Q: The target is glucose-1-phosphate adenylyltransferase from Pentapetalae, possibly a single domain of it: MMPKYMQDTMMLGADYYETDAEVASLLAEGRVPIGIGENTKIKDCIIDKNARIGKNVVIANSAGIQEADRSLEGFYIRSGVTIILKNSVIQDGFVI

The starting antibody Fv, its heavy (H:) and light (L:) chains each numbered sequentially, is: VH: EVKLLESGPGLVQPSQTLSLTCTVSGFYDDEYALSWVRQPPGKGLEWIAAILFYGNTKYNSALKSRLSINRDTSKSQVFLKMNSLQTEDTAIYFCTRTSINSLFDYWGPGTMVTVSS VL: DIQMTQSPPSLSASLGDKVTITCQASQDIHPAVAWYQQKPGKAPRQLIRYASTLQLGTPSRFSGSGSGRDFSFSISNVASEDIASYYCLQYYSEATFGAGTKLEIK

Modelled complex:
């Protein structure tokens, strides 16, 4: 079981709670539960409500982008901070 | 294998409502943003609508009053409706997918819609 | 609304040429620019994202550059398979394509 890593990051939580049974069902289907998956690394991020971030994701803005409006993809960058929009899904292994 | 396939009426009369369906396979449709992009004959590409994660929607501001986009995850389908059709709405309509860092990464082959009396 | 002014509307090139297509945005949008190739009768294919990052499978003779409002797309060593229309896309706010550039081989 690999730990997740978060640096300088704020999470705004969720509008509702998924039970352990619901999480197990989502994972069995290859879906992404609310929250942050194993071995995901996140830096300088604001995570809005109900975000579903998979396993082995990297959110680091390694390109150092200061401003971007990537709302069709579920995020913004403002002053170098990545803002994951409400209800966004980030699949396992994706890199931002 | 990721696939998207558009279906629609082909020929429609002015003032009627267009209904288009995008059927997808190889991914869960509510975990990706899906968009409609159209192309009039001999002309360029125009993004018209997106349905995002879990029901969020976005529309091209010039067309917004005539559009609605919906999803039926049980059928792996996304639907576009466009009201008050005009001949200028004649185009090939494409369904396309967005993943992180790859806006419009997979496209369907498109479906031709002709608006004519 | 963000407008993308793409030029030229058409290009004629010889095999082996270098060609350049430009897009100017109506405001600062960097890096939210992508470039698409559309062969006749086919759906578009993304070649470049983030103004300059090649998509997997894009030949290295394709390149993109630019910042702020001014973006360029180039094909070095043009080949016959490059006959297509090329479109820029901004996705800073909504998604707006440029008008396109048709590339022909003379």
């Amino acid at each position: 079981m690999m730990p997740k890593y978060m640096q300088d990051t704020m999470m705004l939580g969720a509008d509702y709670y998924e039970t352990d049974a619901e999480v197990a069902s989502l994972l069995a289907e290859g879906r992404v539960p609310i929250g942050i998956g194993e071995n995901t690394k996140i830096k300088d991020c604001i995570i809005d409500k109900n975000a579903r971030i998979g396993k082995n994701v990297v959110i680091a803005n390694s390109a150092g982008i200061q401003e971007a409006d990537r709302s069709l993809e579920g995020f913004y960058i403002r002053s170098g901070v990545t803002i994951i929009l409400k209800n966004s899904v980030i699949q396992d292994g994706f890199v931002i | 294998e990721v696939k998207l396939l558009e279906s629609g009426p082909g020929l429609v009369q002015p003032s009627q409502t267009l209904s288009l369906t995008c059927t997808v396979s190889g991914f869960y449709d509510d975990e990706y943003a899906l968009s409609w992009v159209r192309q009039p004959p001999g002309k360029g590409l125009e993004w018209i609508a997106a349905i995002l994660f879990y029901g969020n929607t976005k529309y091209n501001s010039a067309l917004k009053s005539r559009l609605s986009i919906n999803r039926d995850t049980s059928k792996s389908q996304v639907f576009l409706k466009m009201n008050s059709l005009q001949t200028e709405d004649t185009a090939i309509y494409f369904c396309t997918r967005t993943s992180i860092n790859s806006l419009f990464d997979y496209w369907g082959p498109g479906t031709m819609v002709t608006v004519s009396s | 609304d963000i407008q993308m002014t793409q030029s030229p509307p058409s290009l004629s090139a010889s095999l082996g040429d270098k060609v350049t297509i430009t897009c100017q945005a109506s405001q600062d949008i960097h890096p939210a620019v992508a470039w698409y190739q559309q062969k006749p009768g086919k759906a578009p294919r993304q070649l470049i994202r983030y103004a300059s990052t090649l998509q997997l499978g894009t030949p290295s003779r394709f390149s993109g550059s630019g910042s702020g409002r001014d973006f360029s797309f180039s094909i070095s060593n043009v080949a016959s398979e490059d006959i297509a229309s090329y479109y820029c896309l901004q996705y800073y706010s909504e998604a707006t394509f440029g008008a396109g550039t048709k590339l022909e081989i003379k």

A: Every structure and binding effect here is a computed prediction, not a measurement.

Q: H:Glu31 forms a salt bridge with the target's Arg31 and contacts Val89 and Gln91 (unprefixed residues are the target's). H:Phe53 lies against Glu73, Gly74, Ser88 and Val89, H:Thr98 against Glu73, and H:Ile100 against Glu73, Phe75, Phe94 and Ile96. Is H:E31F/H:F53Q/H:T98K/H:I100F tolerated without loss of affinity?

A: No, predicted affinity drops sharply, and no reliable complex emerges. Losing a salt bridge and an aromatic contact could both hurt, but the four mutations cannot be separated.

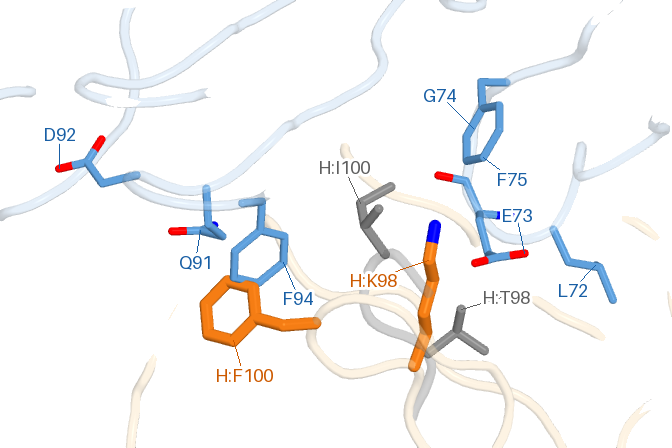
H:I100F and H:T98K near Glu73, Phe75 and Phe94, with old side chains gray, new ones orange and target residues blue. These views use one predicted model apiece and draw its polar contacts as dashes; the discussion ignores those that don't recur across predictions.

Q: H:Tyr32 touches Gln91, and L:Tyr91 touches Arg70. I need a binder at least as good as the incumbent, still the starting design. Does H:E31D/H:Y32I/H:F53S/L:Y91T clear that bar?

A: No, it is predicted to fall far short, with its placement uncertain. The acid keeps its charge, so removing three aromatic rings is the likelier cause.

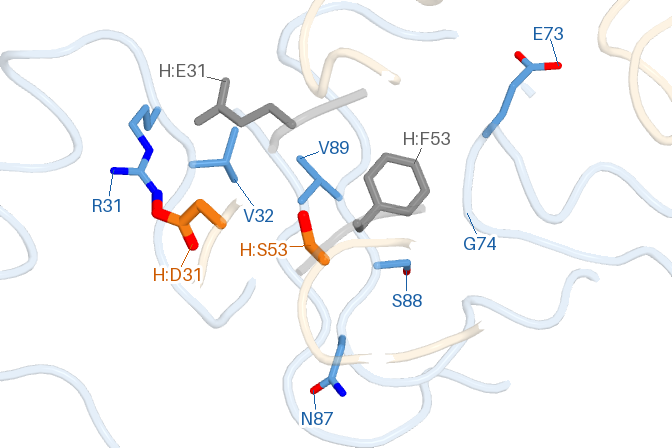
H:F53S and H:E31D beside Arg31, Glu73 and Val89.

Q: H:Asp30 also pairs with Arg31, and L:Tyr92 rests on Ala68. Does H:D30L/H:F53L/L:Y92E impair binding?

A: No, predicted binding is about the same, so the incumbent stays. H:Leu30 loses the salt bridge and H:Leu53 keeps only Ser88, while L:Glu92 gains a salt bridge to Arg70 and a backbone hydrogen bond with Asp69. Gains may offset losses.

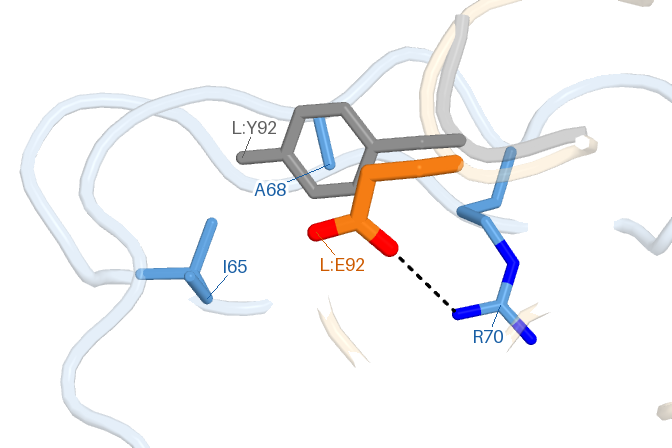
L:Y92E beside Ile65, Ala68 and Arg70.

Q: H:Leu52 contacts Leu72, H:Tyr54 contacts Arg52 and Asn87, and H:Thr98 contacts Glu73. Does H:L52V/H:Y54N/H:T98N bring stronger binding?

A: No, modelled binding weakens. H:Val52 still reaches Leu72, but H:Asn54 keeps only Asn87, and H:Asn98 leaves Glu73 and merely grazes Leu72. H:Leu103 also loses Glu73, so looser packing there may contribute.

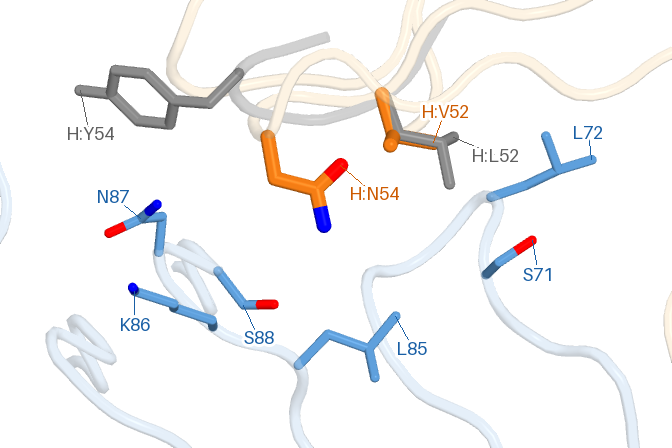
H:Y54N and H:L52V near Leu72 and Asn87.

Q: H:E31K/H:Y54K replaces the acid facing Arg31 and the tyrosine facing Arg52. Is it beneficial, detrimental or neutral?

A: Strongly detrimental in the prediction, with no dependable pose. Both lysines would sit near arginines, making charge repulsion a plausible cause.

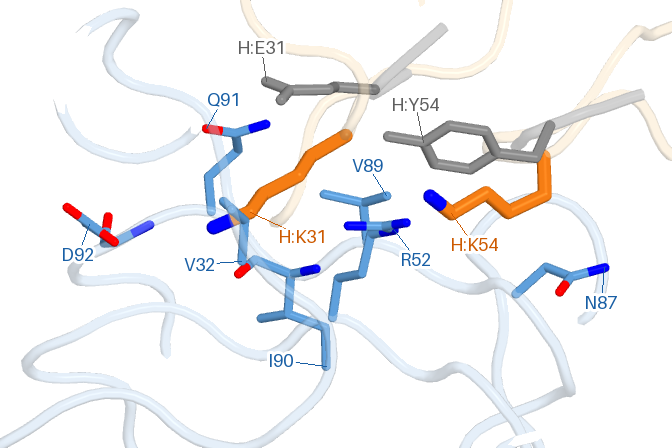
H:E31K and H:Y54K near Arg52, Asn87 and Val89.

Q: H:Y54V/L:P31E changes that tyrosine again, plus a proline with no stable target contact. Is it tolerated?

A: No, some predicted affinity is lost. H:Val54 touches Lys86 and Asn87, and L:Glu31 finds no partner. The H:Asp30 salt bridge and the contact of H:Tyr32 with Gln91 disappear, so the cost may be indirect.

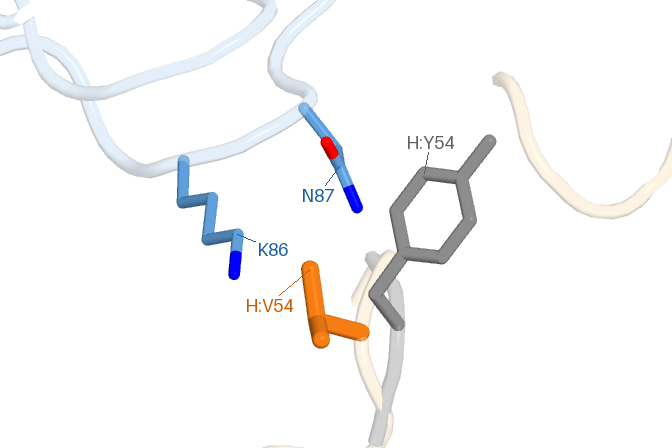
H:Y54V beside Lys86 and Asn87.

Q: H:F53L/L:Y92F alters the rings lying against Val89 and Ala68, respectively. Does it at least equal the incumbent?

A: Yes, it roughly matches it in the prediction, without replacing it. H:Leu53 contacts Asn87 and Ser88, and L:Phe92 adds Ile65. Leucine appears to be an adequate hydrophobic substitute at H:53.

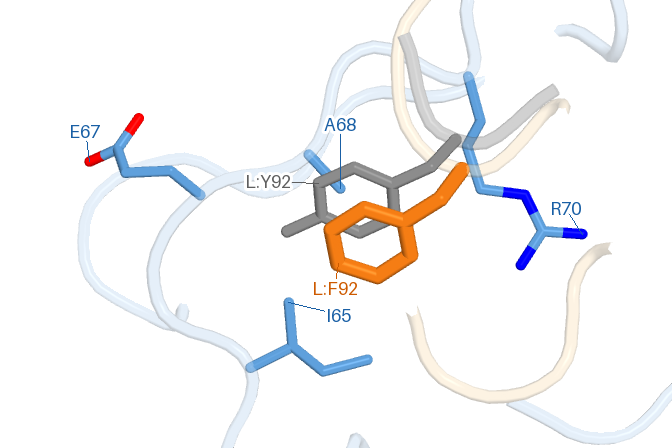
L:Y92F beside Ile65 and Ala68.

Q: H:Ala50 only brushes Leu72, H:Leu52 sits against it, and H:Tyr54 adjoins Arg52. Does H:A50S/H:L52F/H:Y54R impair binding?

A: Yes, predicted binding is severely impaired, and no credible pose is found. Phenylalanine might crowd Leu72, and arginine might be repelled by Arg52.

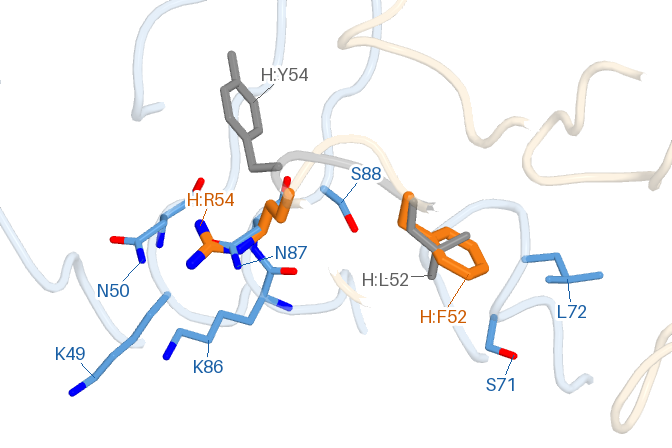
H:Y54R and H:L52F near Leu72, Lys86 and Asn87.

Q: H:Ala33, like H:Ala50, scarcely reaches Leu72. Does H:A33P/H:A50I strengthen binding?

A: Yes, stronger binding is predicted, and this mutant becomes the incumbent. H:Ile50 now packs against Leu72, while H:Pro33 remains peripheral. Better burial of that leucine is the likely gain, though proline may also stiffen its loop.

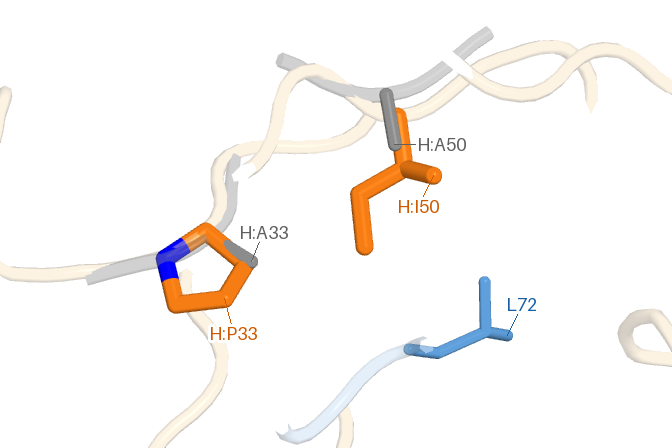
H:A50I and H:A33P beside Leu72.

Q: H:Tyr28 lies against Arg31 and hydrogen-bonds to the Glu29 backbone. L:Tyr91 now contacts both Arg70 and Glu73. Which label fits H:Y28T/L:Y91F: beneficial, detrimental or neutral?

A: Detrimental, by a large predicted margin. H:Thr28 hardly reaches Arg31, and L:Phe91 keeps Glu73 but loses Arg70. Contact with both arginines suffers, and either mutation could be responsible.

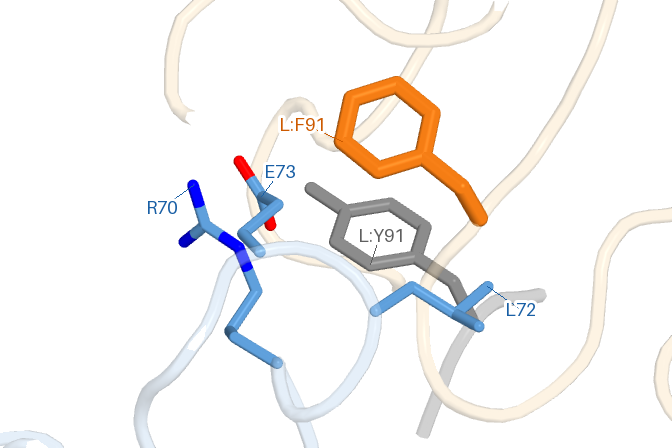
L:Y91F beside Arg70, Leu72 and Glu73.

Q: H:Y28L/H:Y32I puts aliphatic side chains in place of the tyrosines touching Arg31 and Gln91. Is affinity retained?

A: No, the predicted loss is large, and the binding mode is unresolved. Flat rings with hydroxyls probably suit this polar patch better than branched hydrocarbons.

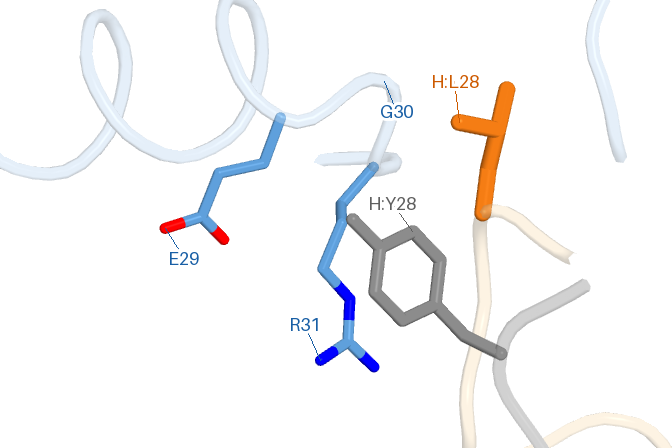
H:Y28L near Glu29, Gly30 and Arg31.

Q: H:Y28R/H:Y32L/L:Y91F changes the tyrosines at Arg31, Gln91 and Arg70 together. Is it at least as good as the incumbent?

A: No, it is predicted to be far weaker, and the pose shifts. H:Arg28 brings positive charge close to Arg31, H:Leu32 has no lasting contact, and L:Phe91 again loses Arg70. Repulsion probably compounds the lost packing.

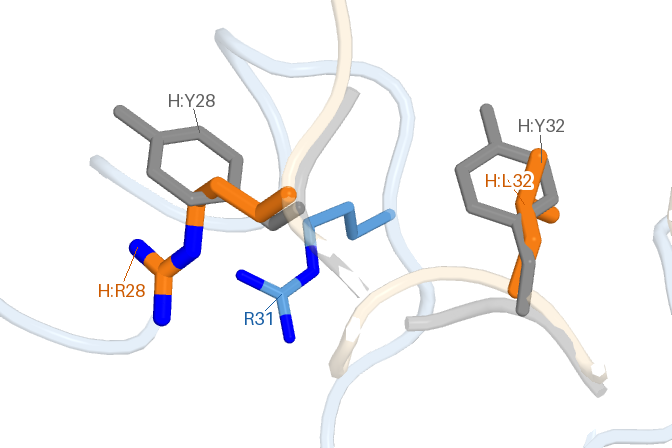
H:Y28R and H:Y32L with Arg31.

Q: H:Asn101 hydrogen-bonds to Arg70 and the Val95 backbone, and through its own backbone to Glu73. L:Glu94 skims Leu72. Does H:N101G/L:E94G impair binding?

A: No, predicted binding improves, giving a new incumbent. H:Gly101 keeps only the bond to Glu73, and L:Gly94 still skims Leu72. The contacts do not explain the gain. Glycine may ease backbone strain, or removing an acid may help near Asp69 and Glu73.

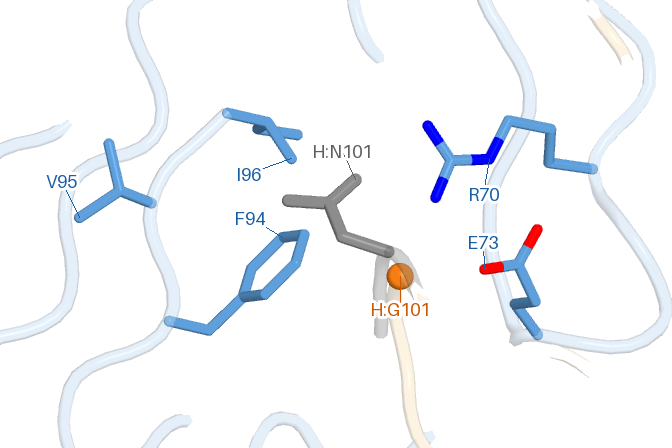
H:N101G among Arg70, Glu73 and Val95.

Q: H:Glu31 still pairs with Arg31, H:Ile100 now contacts Phe75, Ile90 and Phe94, and L:Tyr92 rests on Ala68. Does H:E31D/H:I100N/L:Y92S bind more strongly?

A: Yes, modelled binding strengthens, and all three mutations carry forward. H:Asp31 keeps the salt bridge. H:Asn100 hydrogen-bonds to the backbone of Val89 and Gln91 while still touching Ile90 and Phe94, and L:Ser92 bonds backbone to backbone with Asp69. Satisfying these exposed backbone groups plausibly helps, though no mutation is isolated.

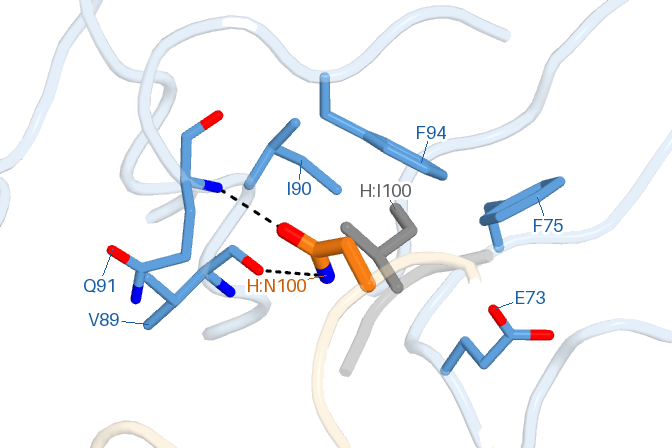
H:I100N beside Val89, Ile90, Gln91 and Phe94.

Q: H:Asn100 holds those backbone bonds, and L:Tyr91 spans Arg70 and Glu73. L:Ser93 grazes Asp69, with which L:Gly94 now shares a backbone hydrogen bond. Is H:N100D/L:Y91F/L:S93P/L:G94L beneficial, detrimental or neutral?

A: It is predicted to be highly detrimental, and it adopts a different pose. H:Asp100 pairs with Arg31 but loses the Val89 bond, probably because a carboxylate cannot donate hydrogen bonds as an amide does. L:Phe91 loses Arg70, L:Pro93 makes only glancing contacts, and L:Leu94 loses the Asp69 bond.

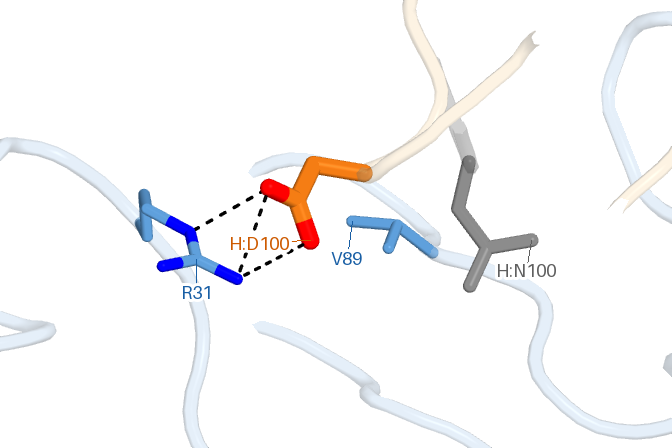
H:N100D near Arg31 and Val89.

Q: H:Pro33 brushes Leu72, while H:Gly101 and L:Ser92 use their backbones to bond with Glu73 and Asp69, respectively. Is H:P33K/H:G101Y/L:S92T tolerated?

A: No, computed affinity falls steeply and the binder shifts. Both backbone bonds vanish, and the new residues only graze the target. There may be no room for tyrosine at H:101.

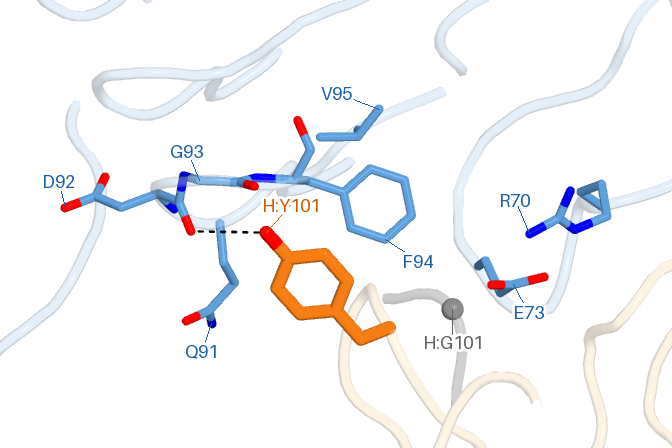
H:G101Y near Glu73, Gln91 and Phe94.

Q: L:His30 contacts Ile65, Ala68 and Arg70, and L:Ser92 bonds with Asp69. Does L:H30Y/L:S92N meet the incumbent's standard?

A: Yes, it is predicted to be about equal, and the incumbent stays. L:Tyr30 keeps only Ile65, and L:Gly94 loses its Asp69 bond. L:Asn92 preserves its own, which may be why little changes.

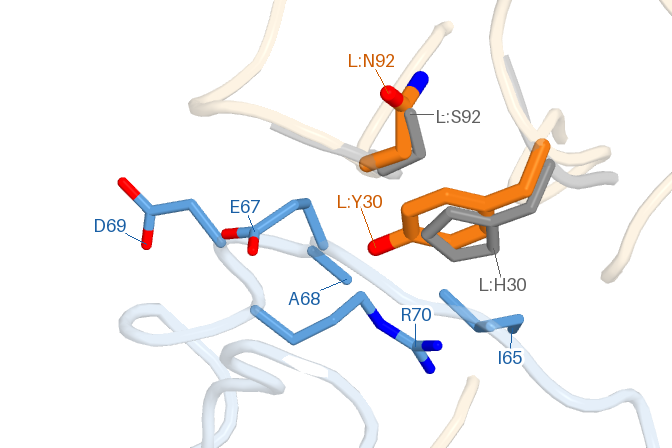
L:H30Y and L:S92N near Ile65, Asp69 and Arg70.

Q: H:Asp29 has no stable contact. H:Tyr54 now hydrogen-bonds to Arg31 besides touching Arg52 and Asn87. L:Ala32 touches Arg70, and L:Ser93 grazes Asp69. Does H:D29L/H:Y54G/L:A32V/L:S93Y impair binding?

A: No, predicted binding improves, and this becomes the incumbent. H:Leu29 stays clear of the target, H:Gly54 hardly touches Asn87, and L:Val32 keeps Arg70. L:Tyr93 and L:His30 gain hydrogen bonds to the Glu67 backbone, and L:Tyr50 gains one to Arg70. These light-chain gains may outweigh losing H:Tyr54, or glycine may suit that turn better than the earlier replacements.

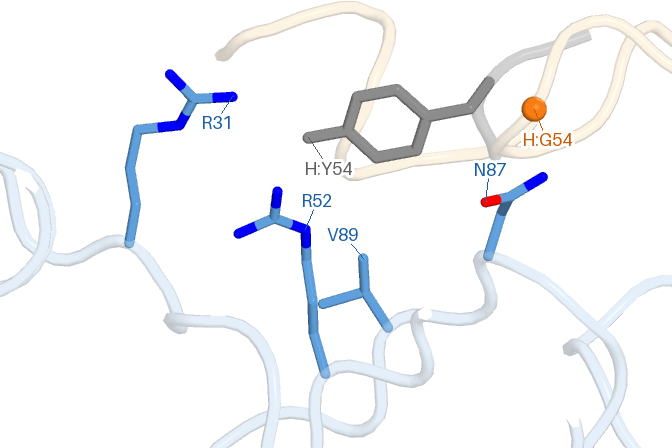
H:Y54G near Arg31, Arg52 and Asn87.

Q: Which design is best overall?

A: This last mutant, predicted to bind far better than the start, with a confidently modelled interface: VH: EVKLLESGPGLVQPSQTLSLTCTVSGFYLDDYPLSWVRQPPGKGLEWIAIILFGGNTKYNSALKSRLSINRDTSKSQVFLKMNSLQTEDTAIYFCTRTSNGSLFDYWGPGTMVTVSS VL: DIQMTQSPPSLSASLGDKVTITCQASQDIHPVVAWYQQKPGKAPRQLIRYASTLQLGTPSRFSGSGSGRDFSFSISNVASEDIASYYCLQYSYGATFGAGTKLEIK

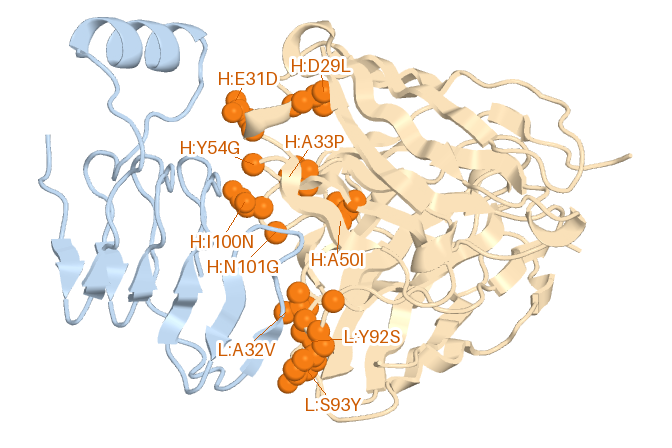
The final complex, target pale blue and binder pale orange, with side chains that differ from the start as orange spheres.

Q: What does this target want from a binder?

A: The predictions favor hydrophobic packing on Leu72 from H:Ile50 and H:Leu52, with phenylalanine or leucine at H:53 near Ser88. Arg31 is best met by H:Tyr28 and an acid at H:31, and Arg70 by L:Tyr50, L:Tyr91 and L:Val32.

They also favor hydrogen bonds to the target's backbone: a neutral amide at H:100 for Val89 and Gln91, L:His30 and L:Tyr93 for Glu67, and the main chain of L:Ser92 and L:Gly94 for Asp69. Glycine at H:101 keeps a bond to Glu73.

They disfavor positive charge at H:28, H:31 or H:54, polar residues at H:53, a bulky ring at H:101, and replacing H:Tyr28, H:Tyr32 or L:Tyr91. Every mutant changes several residues at once, so each single-position preference remains an inference.